# A minibinder against a Balneolaceae FeoA family protein

This site on a FeoA family protein from Balneolaceae posed a mixed chemical problem. Hydrophobic side chains and exposed strand backbone lay among charges of both signs, so a binder had to cover greasy surface without stranding polar groups away from water. All structures and binding outcomes here were computational predictions, not measurements.

Target sequence: MLLSDMKKSGRGVVSSIAGKESRRLLEIGITPGCVIEVIRLAQMGFPVEVKVRGCLFSLQEEEARCIAIQV

Starting binder: MSEELERRFGIRIKLGAQIVKTPIPLSEFKEVVEIIIKEYGLKIMYESVDEEKNTALAYASSKDRSLDVGFNEDGTINIYLRR

Modelled complex:
Amino acid sequence: MLLSDMKKSGRGVVSSIAGKESRRLLEIGITPGCVIEVIRLAQMGFPVEVKVRGCLFSLQEEEARCIAIQV
Amino acid sequence: MSEELERRFGIRIKLGAQIVKTPIPLSEFKEVVEIIIKEYGLKIMYESVDEEKNTALAYASSKDRSLDVGFNEDGTINIYLRR
Repeated sequence: MLLSDMKKSGRGVVSSIAGKESRRLLEIGITPGCVIEVIRLAQMGFPVEVKVRGCLFSLQEEEARCIAIQV
Repeated sequence: MSEELERRFGIRIKLGAQIVKTPIPLSEFKEVVEIIIKEYGLKIMYESVDEEKNTALAYASSKDRSLDVGFNEDGTINIYLRR
């Protein structure tokens, strides 16, 4: 599933990253095999709060669509 | 250059990702964010505070620049300024 498909908080393991919006994701350390935790979902669609390697980030919907996860 | 940010908090902002390892209290995080957005002409697009977990997050942008800043559970601050 894509990270953008998560409907509630939870954890996933990144299986792949694809798309042009992926540059920031790779720079902040979101890579295949890493654990990504959805902390908070924005009701208005932007952004989703995630924890990766102990650090907090917000991801736009376009960025979340680039992230395939296995829950 | 923001001398205020460096003198008051020991934070030098640079393009790209960085982690500030000198702890500051959560109560000072918002002021750190405000100083950065003022210097780079950014507007807050998203922010949250979780006082129970002692964490916070802000995302700010302009038409050609964005800032991610987070107050992590261990008291460190991650800063990502990009074009």

The binder presented its sheet to the site. Its L57 lay against target E49, L56 and F57, and its Y80 against the target helix bearing R24, E27 and I28. Binder D68 and E73 formed salt bridges with target R24 and K51, respectively.

## The sheet face

Round 1 made Y46E+L57I, and predicted affinity decreased sharply. Binder Y46, on strand 2, had hydrogen-bonded to target E49, which L57 on strand 3 also touched. The variant could not be placed reliably. A carboxylate near E49 may have been repelled, although the reshaped side chain at 57 could also have mattered.

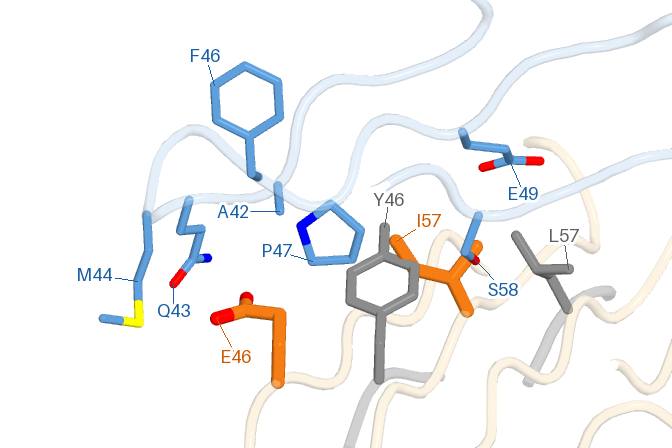
Y46E+L57I near target P47, E49 and S58, with old side chains gray, new ones orange and target residues blue. Only one of the repeated predictions is pictured each time, with dashes for its possible hydrogen bonds; a bond that most other predictions lack is treated as absent in the text.

In round 2, L57R+D68G+F71W was predicted to be strongly deleterious. It put a charge at a hydrophobic contact, removed the strand 4 carboxylate that engaged target R24 and S58, and enlarged a residue that had grazed target L56. No dependable binding mode emerged to distinguish these effects.

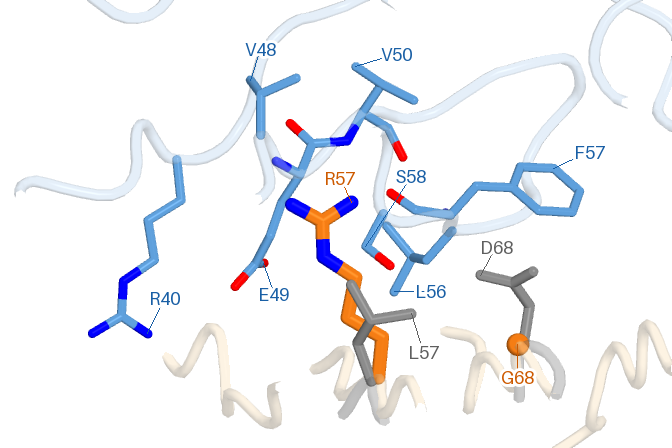
L57R+D68G overlaid on the earlier pose, by target E49, L56, F57 and S58.

## Loops and scaffold around the interface

With M1P+I37L in round 3, predicted affinity increased. Neither the binder's first residue nor position 37 in helix 2 held a lasting target contact, before or after. Binder S48 gained a hydrogen bond to target R40, suggesting an indirect effect. This variant became the running best.

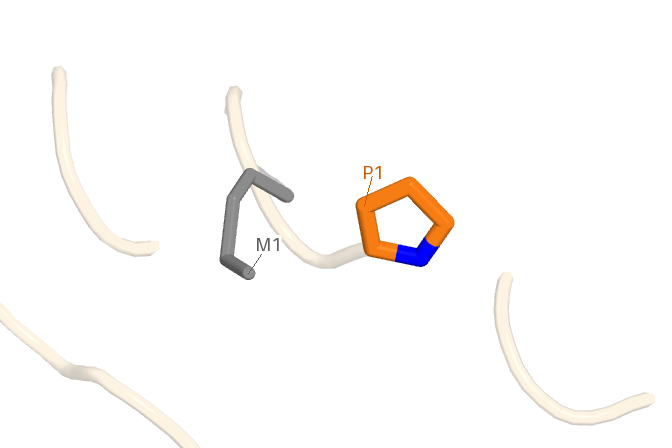
M1P, with no target residue near enough to draw.

Round 4 added Q18N+P23L, and the modelled interaction got weaker. Both loop positions stayed out of steady contact with the target. Binder Y80 gained packing against target I28, and binder R82 a salt bridge to target E21, so the contacts did not explain the decline. The pair was set aside.

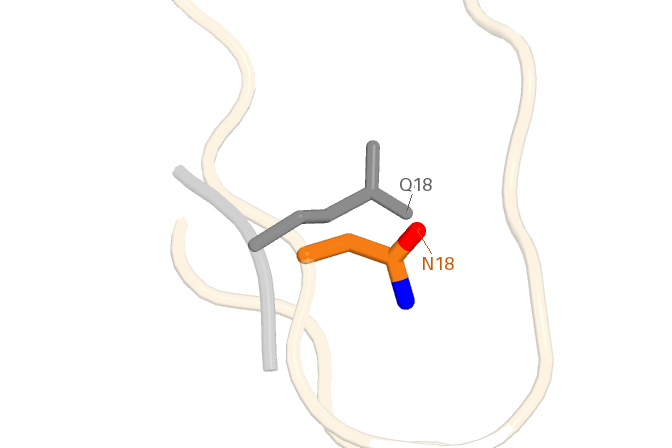
Q18N, with no target residue within drawing range.

Q18N+P23L+S61K, in round 5, was predicted to be deleterious. Position 61 on strand 3, like the two loop positions, made no persistent contact in either form. Binder Y80 again gained target I28, but packing was lost between binder D68 and target R24, and between binder N78 and target F57, perhaps through a small shift of the sheet.

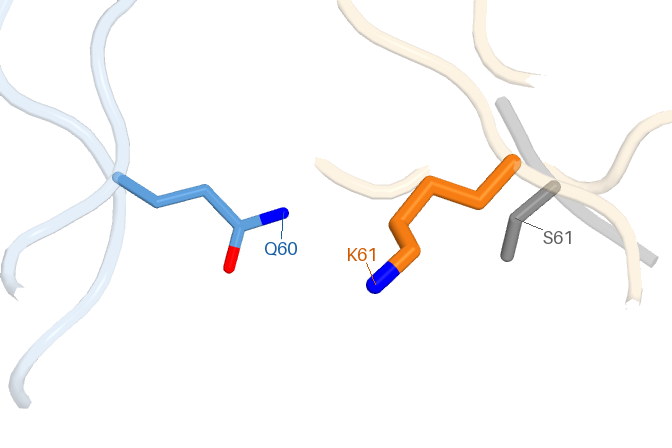
S61K beside target Q60.

## Polar side chains of strands 2 and 4

Round 6 tried A17P+Y46M+D68S, and the modelled interaction got much weaker. Methionine could not reproduce the tyrosine's hydrogen bond to target E49, nor serine the salt bridge to target R24, while proline constrained a loop skimming target E27 and I28. The complex was too uncertain to show which mattered.

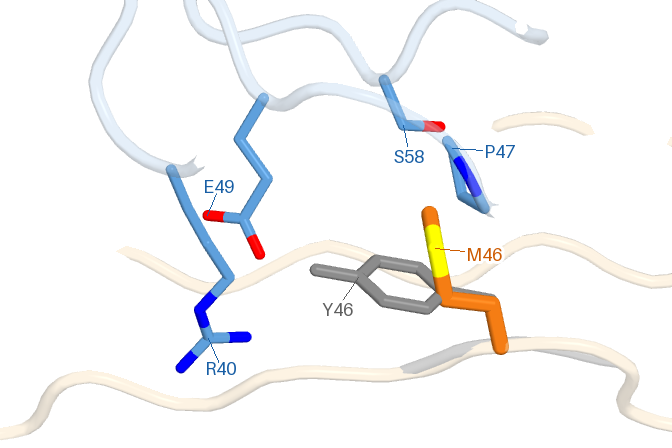
Y46M superimposed on the earlier pose, near target R40, P47 and E49.

Predicted affinity decreased steeply with Y46E+A56I+N72F in round 7, which yielded no trustworthy placement. Glutamate again replaced the partner of target E49, and phenylalanine lacked the amide with which binder N72 had bonded to the backbone of target L56. Binder A56 had made no regular target contact. The round 3 design remained the running best.

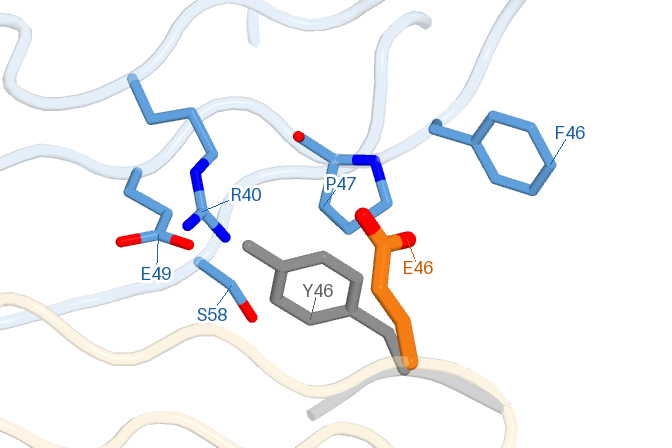
Y46E laid onto the earlier pose, with target R40, P47 and E49.

## The rim and the patch around target F57

In round 8, Q18N+T22E+A58V was predicted to be beneficial. The shorter amide at binder position 18 now rested against target F57, while E22 in a loop and V58 on strand 3 stayed off the interface. Binder L57 and Y59 gained contact with target S58, and binder D68 shifted its packing from target R24 to F57. Binder S48 lost its bond to target R40, and binder T55 its contact with target L56. Q18N had also appeared in two rejected variants, so its value probably depended on context. All three replacements were kept.

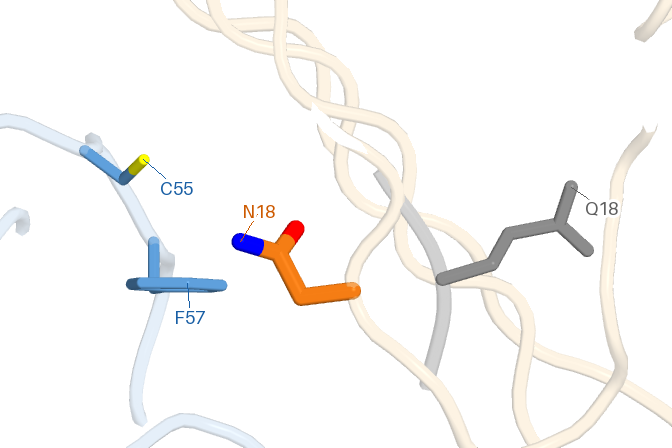
Q18N with target C55 and F57.

Round 9 introduced P23L+S61K+R65L, and the modelled interaction got stronger. None of these positions engaged the target consistently, before or after. Binder R83 gained a backbone hydrogen bond with target R24, while binder Y80 lost contact with that arginine. These changes offered little explanation, and because the background differed from round 5, R65L could not be credited alone. The three were carried forward.

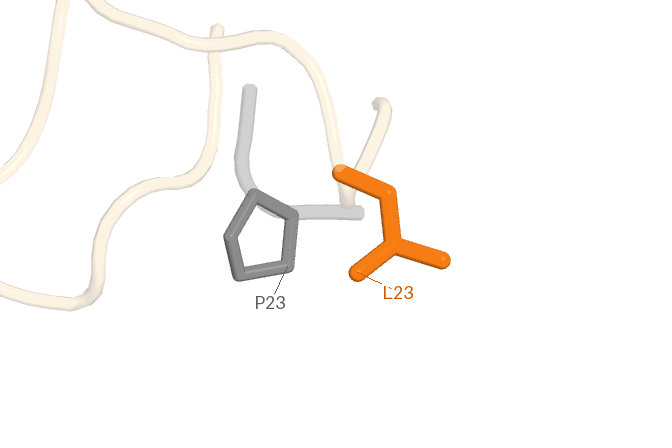
P23L, too far from the target for any of its residues to appear.

L57F+Y80W followed in round 10, and predicted affinity increased. Binder F57 kept the leucine's partners, target E49, L56, F57 and S58. On strand 5, W80 gave up the tyrosine's hydrogen bond to target E27 but retained target I28 and F57 and reached R24 and L59. Binder N18 also met target I28, and binder Y46 moved its hydrogen bond from target E49 to R40. The larger rings plausibly covered the hydrophobic patch more fully, and both joined the running best.

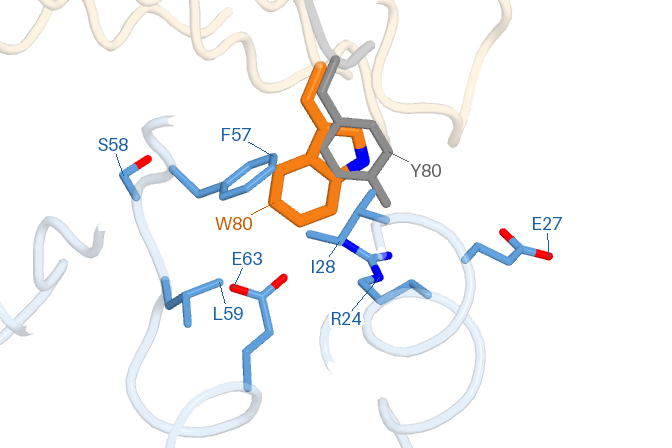
Y80W among target R24, E27, I28, F57 and L59.

Round 11, N18D+W80Y, was predicted to be highly deleterious. Aspartate lost the asparagine's contacts with target I28 and F57, and the restored tyrosine no longer reached target R24 or L59. A charge beside hydrophobic surface and a smaller ring may both have left the patch less well covered.

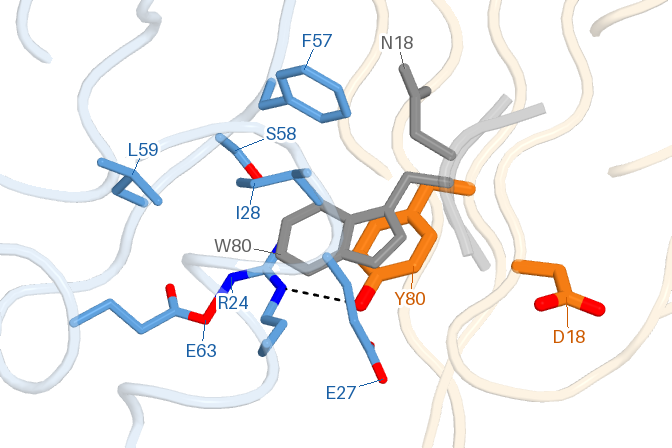
N18D+W80Y with target R24, I28, F57 and L59.

## Partners of the target's strands

With A17V+D68N+R82E in round 12, predicted affinity decreased greatly. Binder D68 and R82, on strands 4 and 5, had both hydrogen-bonded to the side chain and backbone of target S58, whereas binder A17 only brushed target I28. The variant found no convincing orientation, possibly because the altered charges disrupted the network around that serine.

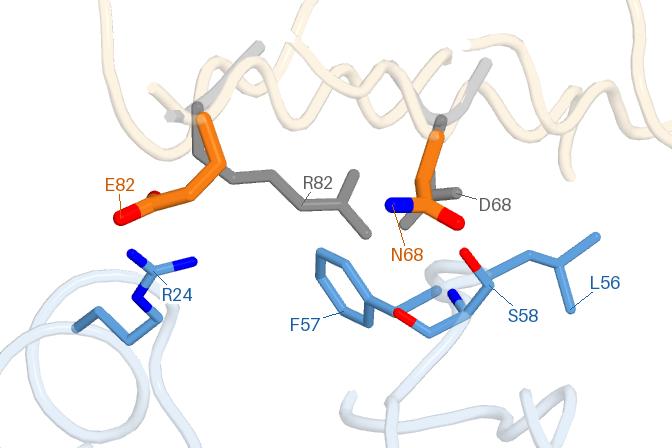
D68N+R82E mapped onto the earlier pose, by target R24, F57 and S58.

The modelled interaction got far weaker with F57N+E73K in round 13. A small amide replaced the ring lying across target L56 to S58, and the loop glutamate paired with target K51 became a like charge. Lost packing and repulsion were both plausible, but no reliable complex was available to confirm either.

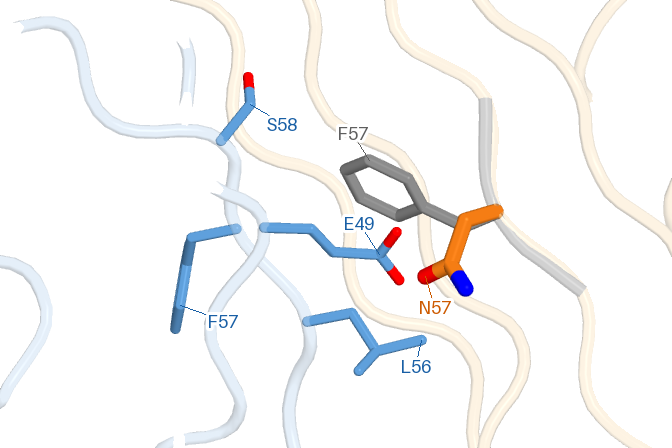
F57N overlaid on the earlier pose, against target E49, L56, F57 and S58.

Round 14 combined V20P+Y46M+E73S and gave a large decrease in predicted affinity. Binder M46 touched target A42 in place of the tyrosine's hydrogen bond and packing with target R40. Binder S73 only grazed target K51, with the salt bridge gone. Proline lost the valine's faint contact with target C55 and may also have distorted strand 1.

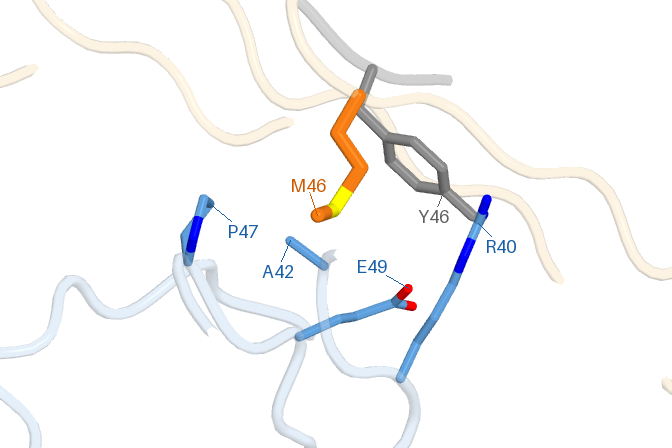
Y46M near target R40, A42, P47 and E49.

R82E+R83F, in round 15, was predicted to be severely deleterious. Binder R82 had sat close to target R24, so reversing its charge could have relieved a repulsion. However, it had also bonded to target S58, and binder R83 had made a backbone hydrogen bond with R24. The binding mode became uncertain, perhaps because glutamate could not donate hydrogen bonds as arginine had.

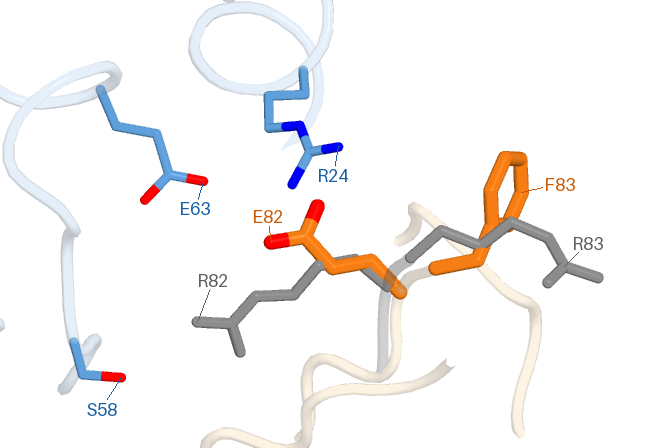
R82E+R83F set on the earlier pose, with target R24, S58 and E63.

Round 16 made V20N+D68S+R82K, and predicted affinity decreased markedly. Binder V20 had been only marginally in contact with target C55, but the other replacements shortened both hydrogen-bonding partners of target S58. No credible placement resulted, suggesting that positive charge at 82 was not enough in this combination.

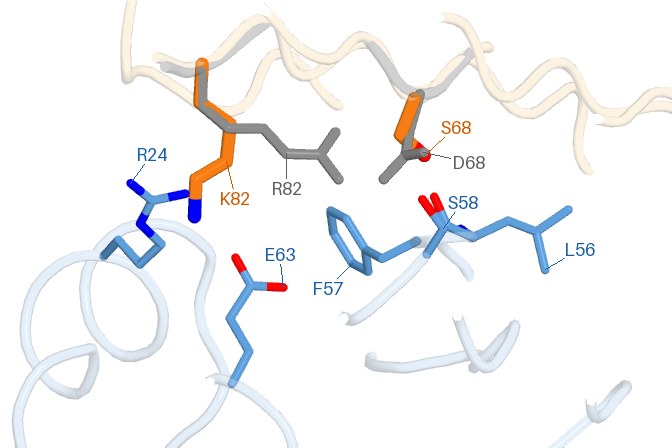
D68S+R82K superimposed on the earlier pose, near target R24, S58 and E63.

## The flanking loop and tyrosines

In round 17, N18D+Y59W made the modelled interaction much weaker. Binder D18 again lost target I28 and F57. On strand 3, tryptophan kept contact with target P47 and S58 but lacked the tyrosine's hydrogen bond to target Q60. Binder R82 traded a bond to target S58 for a salt bridge with target E63, which apparently did not compensate.

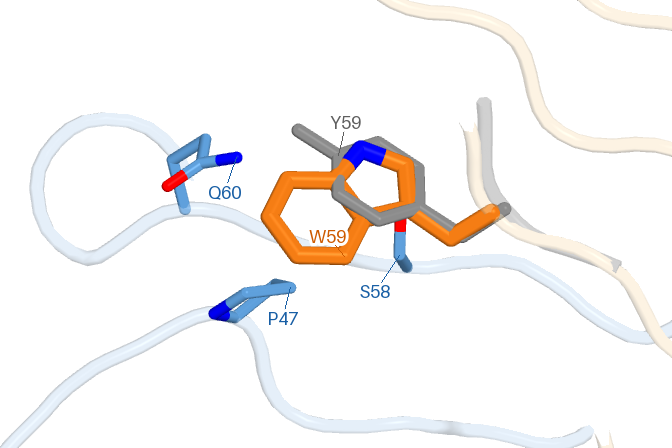
Y59W beside target P47, S58 and Q60.

N18D+Y46F was predicted to be strongly deleterious in round 18. Phenylalanine lacked the hydroxyl that had presumably bonded to target R40, and the variant could not be positioned with confidence. Since N18D again put a charge where asparagine had met target I28 and F57, the hydroxyl's own worth stayed unresolved.

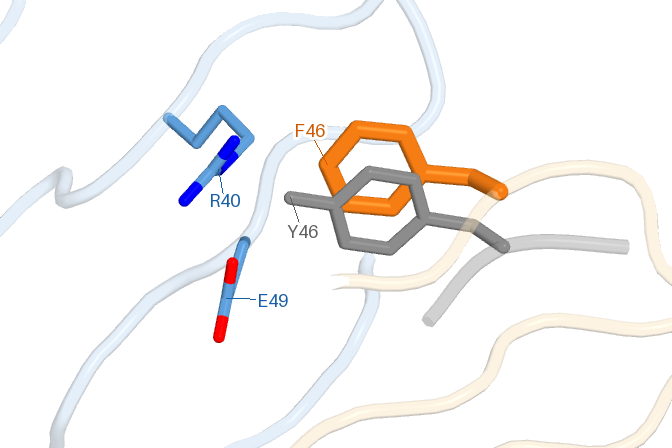
Y46F with target R40 and E49.

Round 19 tested G16R+R83A, and predicted affinity decreased sharply. The loop glycine had lightly touched target E27 and I28, whereas arginine brought positive charge near target R24. Binder A83 preserved the backbone hydrogen bond with R24, but binder W80 lost that residue and binder N18 lost target I28. Repulsion or crowding at position 16 was a possible cause, though not isolated.

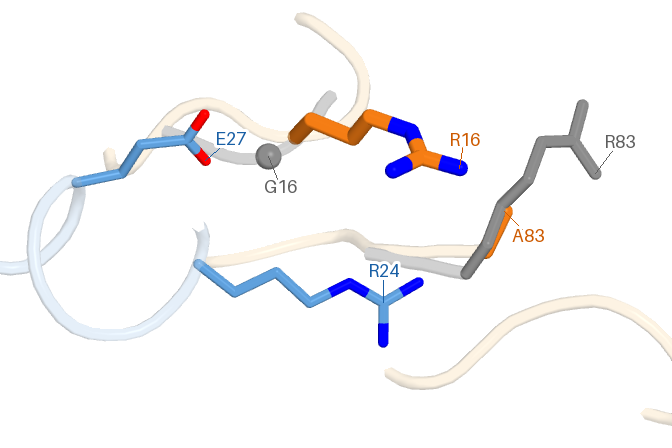
G16R+R83A near target R24 and E27.

## The whole interface

The round 10 design was the best overall, with a confidently modelled interface and far higher predicted affinity than the start. It carried M1P+Q18N+T22E+P23L+I37L+L57F+A58V+S61K+R65L+Y80W.

Final binder: PSEELERRFGIRIKLGANIVKELIPLSEFKEVVEIILKEYGLKIMYESVDEEKNTAFVYAKSKDLSLDVGFNEDGTINIWLRR

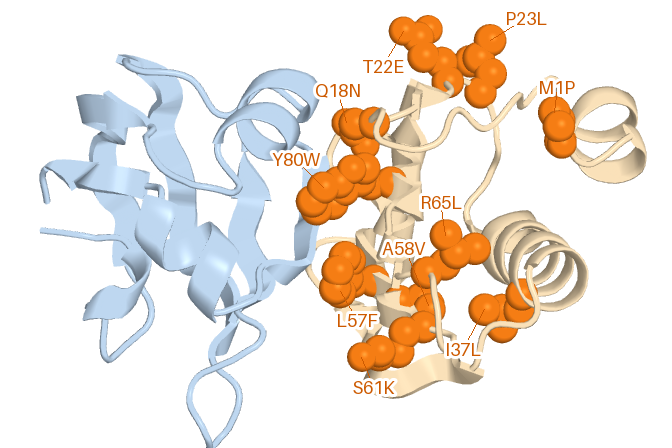
The final complex, with the target pale blue, the binder pale orange and side chains that differ from the start as orange spheres.

Because replacements always came in groups, preferences at single positions remained inferences. The predictions favored large aromatics at the centre: binder F57 over the target's strands and binder W80 against target I28, F57 and L59, with a neutral asparagine at binder position 18 alongside. Around them, they favored matched polar partners: binder D68 and R82 for target S58, tyrosines at binder 46 and 59 for target R40 and Q60, and an acid at binder 73 for target K51. Binder N78, never varied, bonded to the backbone of target L56.

The predictions disfavored combinations that put charge at binder positions 16, 18 or 57, replaced binder Y46, D68, E73 or R82, or shrank the central rings. Overall, they favored broad aromatic cover of the hydrophobic patch with the surrounding polar network intact.